The target is a flagellar brake protein from Clostridia.

Target sequence: MSIKFIVNSRVEVIDDTEVYKSTIQNETDETIAISLPVKDGVYITPQIGESIQFYYYSDTHVYKVDAVVLGRTIENAVPLIILGEFKNIMRIQRRQFVRVSAALNMKFIKVTESEIDSEVDYSSKSIYKGILLDISGGGFRLGTSEKLNLKELIEADLPIEDERIKVLGEVVRVEKQQDNIYYYGIKYINIEERTRDKIIRFIFTLMRKQRNSL

Starting minibinder: DEALEILMPQLFDDPEDAKKINLFNLRMYKKFYGGTPEFKETVEMIMEYFGPSPEFDELLKDN

Predicted structure:
């Protein structure tokens, strides 16, 4: 299996238990040049001859790749690390959660970034209506007449049987508009393990019920 | 099987990925609900699609 490395693509060099961010600055048929990997202002400089692992983020997939540091260079005052001898290319599964289709009424409010870490002031909020179109342990798909932007934050009141479960979410995808309804992908923020497990139980309950009705 | 595609679309991606995703979610479900009849019924339903395997047998063990 071979992959094509694209200039300006994101990489993350794995060092012990940490990942350090970098970007592909140049490529040849057999090598890539990456910027010095950095995390929180701390750079690492793998030694020439060292074997490293990195994640490569293509437009469609994430790959884990083994490589050897072949050298170092400086281009336009930017230090670069030359990687080659790519081996053990492995596609990493992006999706970890089961998703089930639904068509359930739900409600939500808009929240601010400061409210994510503190109390939500409900007295100042408009309540919006939407349709829960699918749901997973990682997020859900929302249909609504309300216009939302990428990265906008909401608190959703999910219609999970006898339990009213509130979750914080971020708009990570804006989808096609149809009949004055906007469609959004929402990712959970700061969700507690117990809450996620209740959602997963609900998902499997829906799957059993839907299978039995067919 | 077409009804399952509509209800559980992850089962019709890469078959190895689909099995892994379901096992991961079932392990989370087991953590708080593993002794319940509903959990057992769910594991058996998913196992009907993917076939028996040691991973499913492990899920059916009591905590």
């Amino acid at each position: 299996m071979s992959i094509k490395f694209i200039v300006n693509s994101r990489v993350e060099v794995i060092d012990d238990t940490e990942v350090y961010k970098s970007t592909i600055q140049n490529e040849t048929d057999e090598t890539i040049a990456i910027s010095l990997p950095v995390k929180d202002g701390v750079y690492i400089t793998p030694q020439i001859g060292e074997s490293i692992q990195f994640y490569y983020y293509s437009d469609t997939h994430v790959y884990k790749v083994d490589a050897v540091v072949l050298g170092r260079t400086i281009e336009n005052a930017v230090p670069l690390i030359i990687l080659g001898e790519f081996k053990n290319i492995m596609r990493i599964q992006r999706r970890q959660f089961v998703r089930v289709s639904a068509a359930l009424n739900m409600k939500f409010i808009k929240v601010t970034e400061s409210e994510i870490d503190s109390e939500v002031d409900y007295s100042s909020k408009s309540i919006y209506k939407g349709i829960l179109l699918d749901i997973s342990g990682g997020g859900f798909r929302l249909g609504t007449s309300e216009k939302l932007n990428l990265k906008e934050l909401i608190e959703a009141d999910l219609p999970i049987e006898d339990e009213r479960i509130k979750v914080l979410g971020e708009v990570v995808r804006v989808e096609k508009q149809q009949d004055n309804i906007y469609y959004y992908g929402i990712k959970y923020i700061n969700i507690e393990e117990r809450t996620r497990d209740k959602i997963i139980r609900f998902i499997f309950t829906l799957m059993r019920k839907q299978r039995n009705s067919l | 099987d077409e009804a399952l595609e509509i209800l559980m679309p992850q089962l019709f991606d890469d078959p190895e990925d689909a099995k892994k995703i379901n096992l991961f979610n079932l392990r989370m479900y087991k953590k708080f609900y593993g002794g319940t009849p509903e959990f057992k019924e769910t594991v058996e339903m998913i196992m009907e699609y993917f076939g028996p395997s040691p991973e499913f047998d492990e899920l059916l063990k009591d905590n």

Nothing here has been measured: the structures and all effects on binding are a model's predictions.

## Mutant 1: positions 3, 7 and 38

The binder takes leucine in place of Ala3, proline in place of Leu7 and valine in place of Glu38. Ala3 and Leu7, in helix 1, rest on target Leu214 and Gln210 respectively; Glu38, in helix 3, lies against target Arg208.

These swaps make predicted binding much weaker, and the starting design remains the parent. No reliable bound arrangement emerges. Proline is a plausible culprit because it disrupts helical hydrogen bonding, but its effect is not isolated.

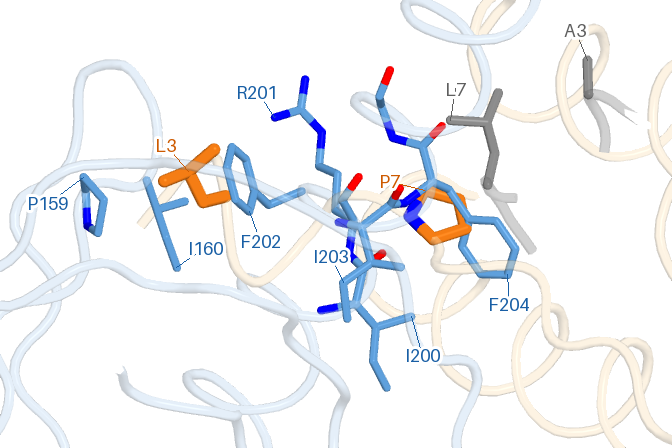
Pro7 and Leu3 laid onto the parent's pose, with target residues including Ile200, Arg201 and Phe204; old side chains are gray, new ones orange and target residues blue. Each close-up shows one of several predicted models, with close polar atoms joined by dashes; the text follows the consensus of the predictions, so the two can differ.

## Mutant 2: positions 22 and 38

Next come lysine in place of Asn22 and glutamine in place of Glu38. Asn22, in helix 2, grazes target Val98, Phe204 and Met207, while Glu38 meets target Arg208.

Predicted affinity drops sharply, so the parent stays. Again the model cannot place the binder convincingly. Lysine may be poorly tolerated beside three nonpolar side chains, and both swaps make the binder more positive opposite an arginine-rich surface.

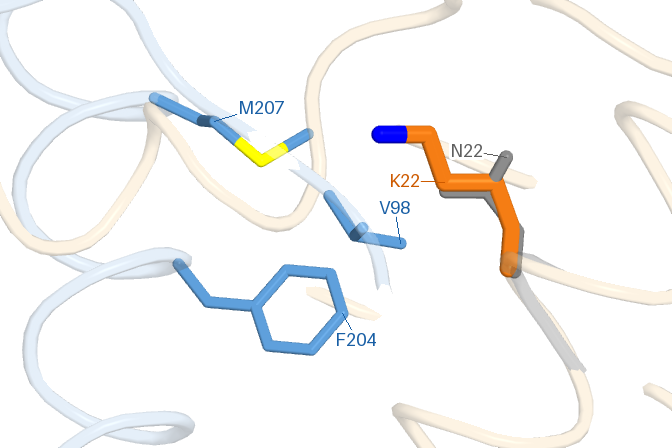
Lys22 laid onto the parent's pose near target Val98, Phe204 and Met207.

## Mutant 3: positions 6 and 45

This mutant has lysine in place of Ile6 and phenylalanine in place of Met45. Ile6 only brushes target Ser101; Met45, in helix 3, packs against target Met207, Arg208 and Arg211.

The model expects binding to rise, and this becomes the parent. Both new residues keep the old partners. A rigid ring may fit the methionine and arginine stems better, though helix 1 also gains hydrogen bonds to the target backbone at Phe97 and Ser101, so the credit is uncertain.

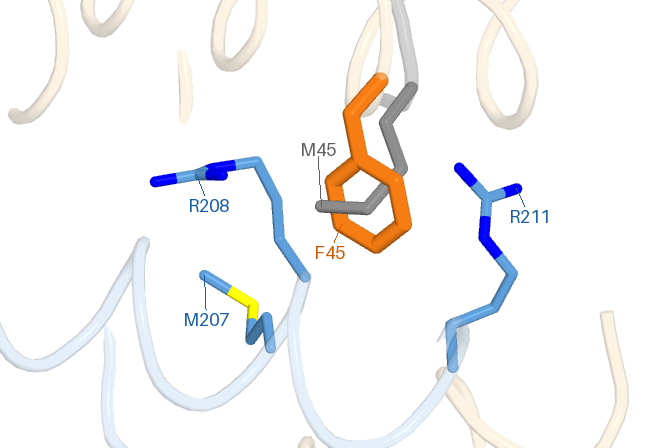
Phenylalanine in place of Met45, beside target Met207, Arg208 and Arg211.

## Mutant 4: positions 20 and 33

Helix 2 receives tryptophan in place of Lys20 and glutamine in place of Tyr33. Lys20 sits near the like charge of target Arg94, and Tyr33 lies on target Arg201.

The pair weakens predicted binding greatly and is dropped. Trp20 reaches target Tyr57, Val62 and Gln96, and Gln33 still meets Arg201, but binder Gln10 loses its hydrogen bond to the backbone of target Phe97. The bulky tryptophan may displace the binder, or glutamine may cover Arg201 less well than a ring.

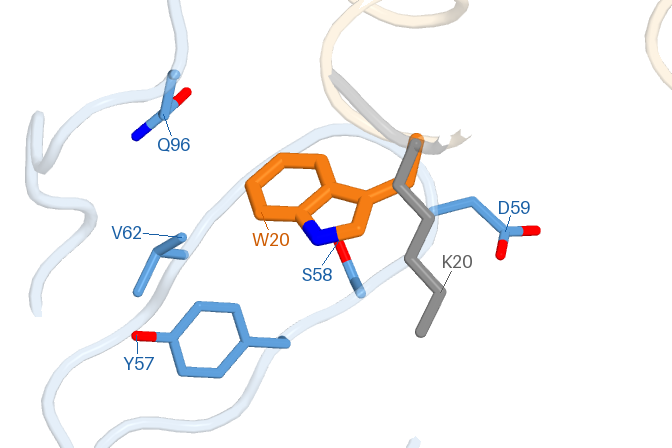
Tryptophan in place of Lys20 near target Tyr57, Val62 and Gln96, with the parent laid onto the new pose.

## Mutant 5: positions 13 and 22

The swaps are glutamate in place of Asp13 and leucine in place of Asn22. Asp13, in a loop, hydrogen-bonds to target Thr60; Asn22 now rests on target Val98.

Predicted affinity goes up, and both swaps carry forward. Glu13 makes no lasting contact, whereas Leu22 packs against both Val98 and Phe204 of the target. Better coverage of this nonpolar patch is the likelier explanation, although leucine is not tested alone.

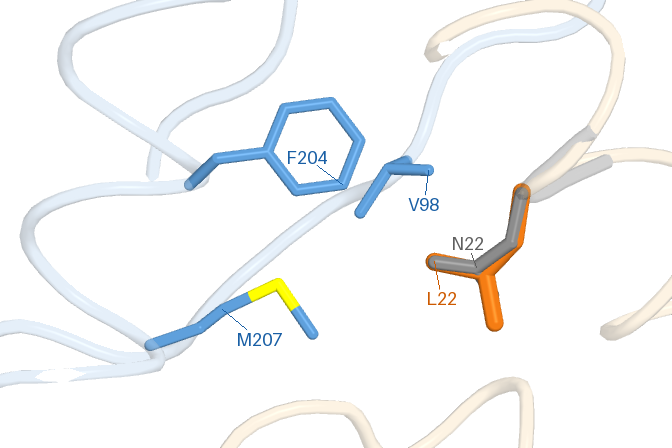
Leucine in place of Asn22 among target Val98, Phe204 and Met207, with the previous parent laid onto the new pose.

## Mutant 6: positions 10 and 33

Here we have methionine in place of Gln10 and phenylalanine in place of Tyr33. Gln10, in helix 1, hydrogen-bonds to the target backbone at Phe97 and Arg99 and packs on Val98 and Arg99. Tyr33 contacts target Arg201.

The model expects binding to fall, leaving the parent unchanged. Phe33 touches target Asp197 and Lys198 as well as Arg201, but Met10 loses steady contact. Methionine cannot reproduce the amide's hydrogen bonds, which may outweigh the added packing.

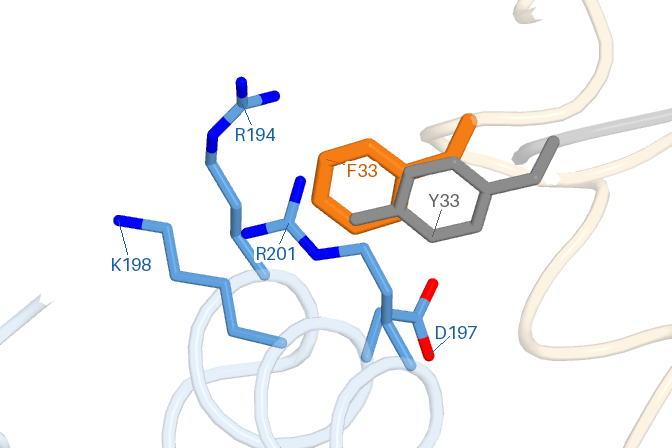
Phenylalanine in place of Tyr33, near target Asp197, Lys198 and Arg201.

## Mutant 7: positions 3, 6 and 38

The binder gets serine in place of Ala3, arginine in place of Lys6 and histidine in place of Glu38. Ala3 contacts target Leu214, and Lys6 skims target Ser101. In this parent, Glu38 forms salt bridges with target Arg201 and Arg208 and a hydrogen bond with Thr205.

Together they make predicted binding far weaker, and none is kept. Ser3 and Arg6 hardly engage the target, while His38 merely leans on Arg208. Losing the acid's polar network may contribute.

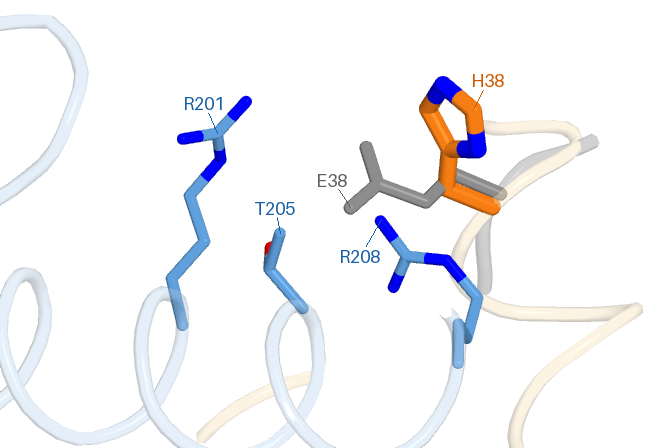
Histidine in place of Glu38, near target Arg201, Thr205 and Arg208.

## Mutant 8: positions 3, 9 and 24

This mutant combines serine in place of Ala3, serine in place of Pro9 and arginine in place of Phe24. Ala3 rests on target Leu214, Pro9 grazes target Arg99 and Ser101, and Phe24, in helix 2, packs on target Val62, Gln93 and Arg95.

Predicted affinity rises, giving a new parent. Ser3 keeps Leu214 and hydrogen-bonds to target Arg211, so serine here was probably not mutant 7's problem. Ser9 has no steady partner, and Arg24 meets target Gln96 despite the nearby positive Arg94. Removing proline may let helix 1 settle differently: binder Leu11 now reaches target Val100 and Met207.

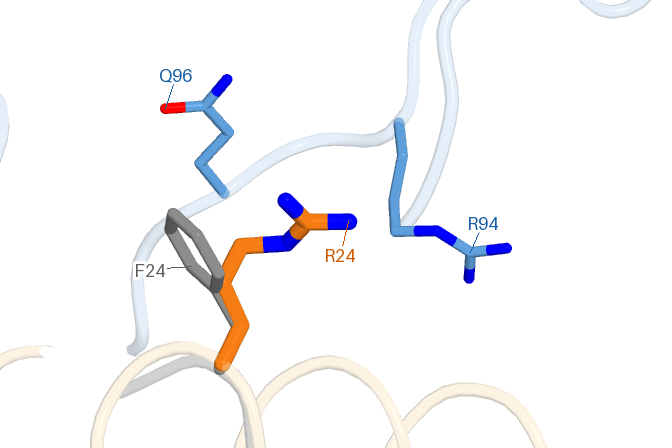
Arginine in place of Phe24 near target Arg94 and Gln96, with the previous parent laid onto the new pose.

## Mutant 9: positions 7 and 8

Helix 1 takes valine in place of Leu7 and histidine in place of Met8. Leu7 now packs against target Met207, Arg211 and Leu214, while Met8 just brushes Met207.

The model expects binding to fall steeply, so the parent stands. Val7 contacts target Val100 instead, His8 finds no stable partner, and binder Ser3 and Lys6 leave target Leu214. Valine, shorter and less suited to helices, probably cannot hold this helix in place as leucine does.

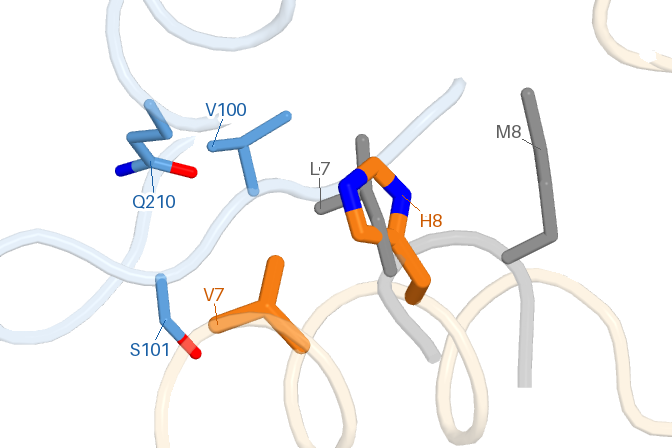
Val7 and His8 near target Val100, Ser101 and Gln210, with the parent laid onto the new pose.

## Mutant 10: positions 13 and 29

Now consider lysine in place of Glu13 and tryptophan in place of Tyr29. Glu13 lies near the like charge of target Asp59; Tyr29, in helix 2, packs on target Arg201 and Phe204.

These swaps make predicted binding much weaker and are discarded. Lys13 has no steady contact. Trp29 keeps both partners, but binder Ile46 loses Phe204, hinting that the larger ring crowds this site. The charge reversal could also matter.

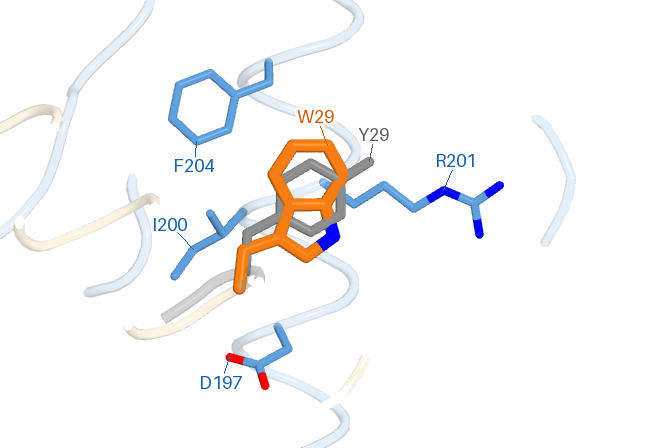
Tryptophan in place of Tyr29, near target Arg201 and Phe204.

## Mutant 11: positions 4, 11 and 17

The swaps are tyrosine in place of Leu4, tyrosine in place of Leu11 and glutamate in place of Asp17. On the target, Leu4 touches Arg211, Leu11 touches Val100 and Met207, and Asp17, in helix 2, touches His61.

Predicted affinity goes down a long way, and the parent stays. All three keep their partners and add polar links to the target: Tyr4 with Arg211, Tyr11 with Gln210 and Glu17 with Arg94. However, binder Leu7 loses target Met207 and Ser3 loses Leu214. The rings may push helix 1 out of its fit.

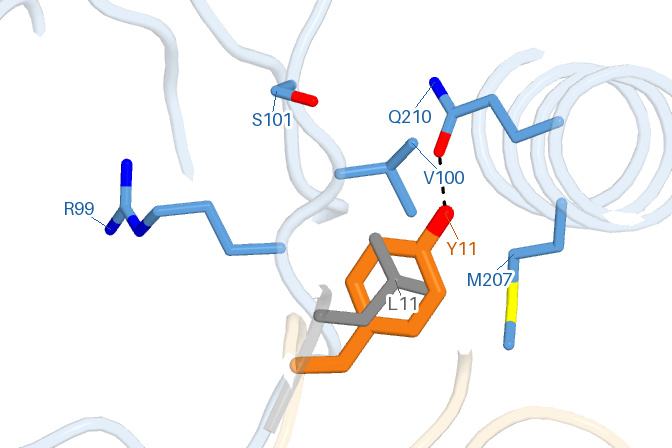
Tyrosine in place of Leu11, near target Val100, Met207 and Gln210.

## Mutant 12: positions 29 and 38

This mutant carries isoleucine in place of Tyr29 and leucine in place of Glu38. Tyr29 lies on target Arg201 and Phe204, and Glu38 pairs with target Arg201 and Arg208.

The model expects binding to hold about level, and the parent is retained. Ile29 keeps both partners and adds target Asp197 and Ile200; Leu38 only packs on Arg201. Either the extra packing offsets the lost salt bridges, or those bridges matter less than earlier mutants suggest.

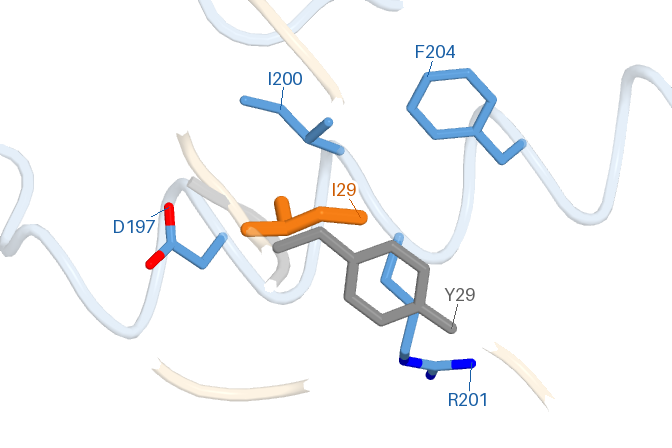
Isoleucine in place of Tyr29, among target Asp197, Ile200, Arg201 and Phe204.

## Mutant 13: positions 32, 42 and 45

The binder takes alanine in place of Phe32, glutamate in place of Thr42 and tryptophan in place of Phe45. Phe32, in helix 2, covers target Glu193, Arg194 and Asp197. In helix 3, Thr42 contacts target Phe204 and hydrogen-bonds to Arg208, while Phe45 meets Met207, Arg208 and Arg211.

The combination makes predicted binding weaker and is not kept. Ala32 retains only Asp197, and Trp45 gains no partners. Glu42 forms a salt bridge with Arg208, but binder Glu38 loses both of its own. Reduced coverage and competition between the acids are plausible causes.

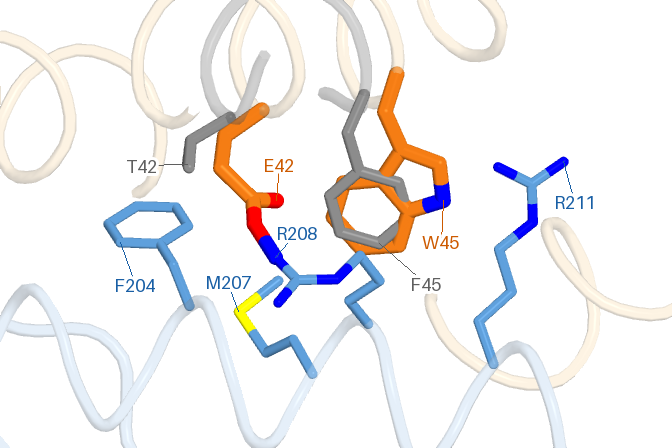
Trp45 and Glu42 near target Phe204, Met207, Arg208 and Arg211.

## Mutant 14: positions 13 and 29

Here the swaps are leucine in place of Glu13 and phenylalanine in place of Tyr29. Glu13 neighbors target Asp59, and Tyr29 rests on target Arg201 and Phe204.

Predicted affinity stays about the same, as does the parent. Leu13 has no steady partner and Phe29 preserves the packing, although binder Glu38 loses its bridge to target Arg208. Neither the acid at 13 nor the hydroxyl at 29 appears essential.

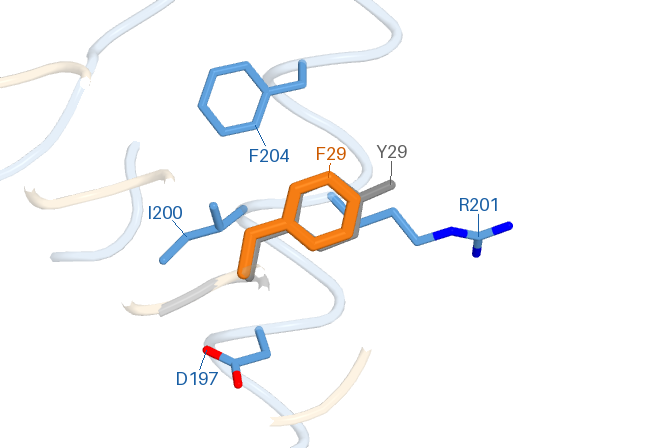
Phenylalanine in place of Tyr29, near target Arg201 and Phe204.

## Mutant 15: positions 15, 20 and 28

Helix 2 receives arginine in place of Pro15, glutamate in place of Lys20 and tyrosine in place of Met28. Pro15 has no lasting target contact, Lys20 sits near target Arg94, and Met28 packs on target Phe97 and Ile200.

The model expects binding to hold roughly steady, so these swaps are left out. Arg15 remains unengaged, Glu20 forms a salt bridge with Arg94, and Tyr28 adds target Arg196 to the old partners. The contacts do not explain why no gain follows.

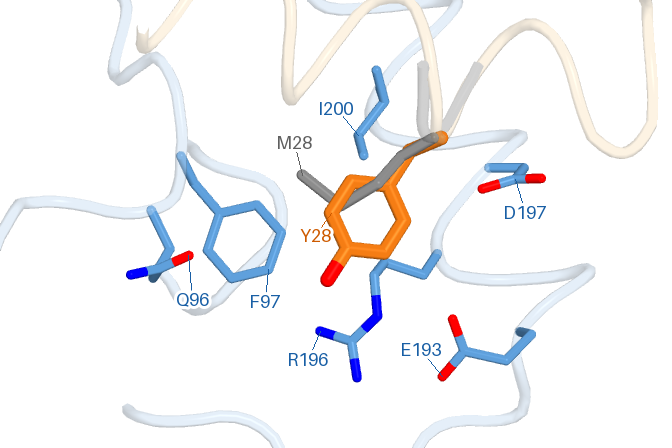
Tyrosine in place of Met28, near target Phe97, Arg196 and Ile200.

## What the predictions favor

The best design is mutant 8, which also inherits the swaps of mutants 3 and 5. It is predicted to bind far better than the start, with a confidently modelled interface.

Final sequence: DESLEKLMSQLFEDPEDAKKILLRNLRMYKKFYGGTPEFKETVEFIMEYFGPSPEFDELLKDN

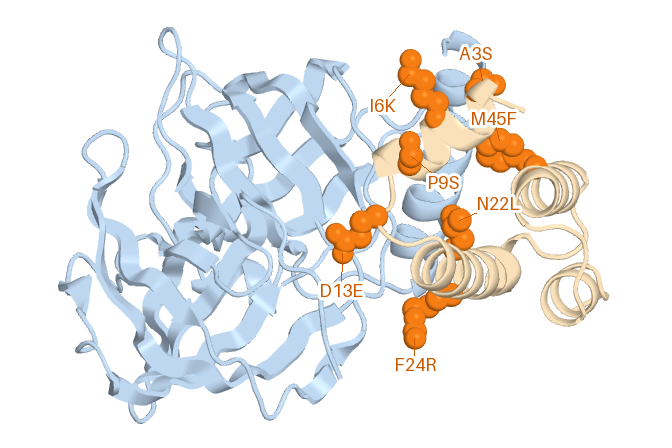
The final complex, with the target pale blue, the binder pale orange and side chains that differ from the start as orange spheres.

The predictions favor nonpolar coverage of target Phe97, Val98, Val100, Ile200, Phe204 and Met207. Binder Leu22 and Phe45 each arrive in an improved mutant, always alongside another swap, while Leu7 and Leu11 appear to seat helix 1. Position 29 accepts tyrosine, phenylalanine or isoleucine, and the rings of Phe32 and Tyr33 cover the stretch from target Glu193 to Arg201. Binder Asn25, never varied, hydrogen-bonds to the target backbone at Gln96 and Val98.

Around this core, binder acids at 38 and 48 complement target Arg201, Arg208 and Arg211, though Glu38 can give way to leucine when Ile29 accompanies it. Extra salt bridges do not reliably improve predicted binding. Judging from combined swaps, the model disfavors proline or valine at binder position 7, lysine at 22, replacing Gln10 or Tyr33, and greater bulk in the form of tyrosine at 4 and 11 or tryptophan at 20, 29 and 45.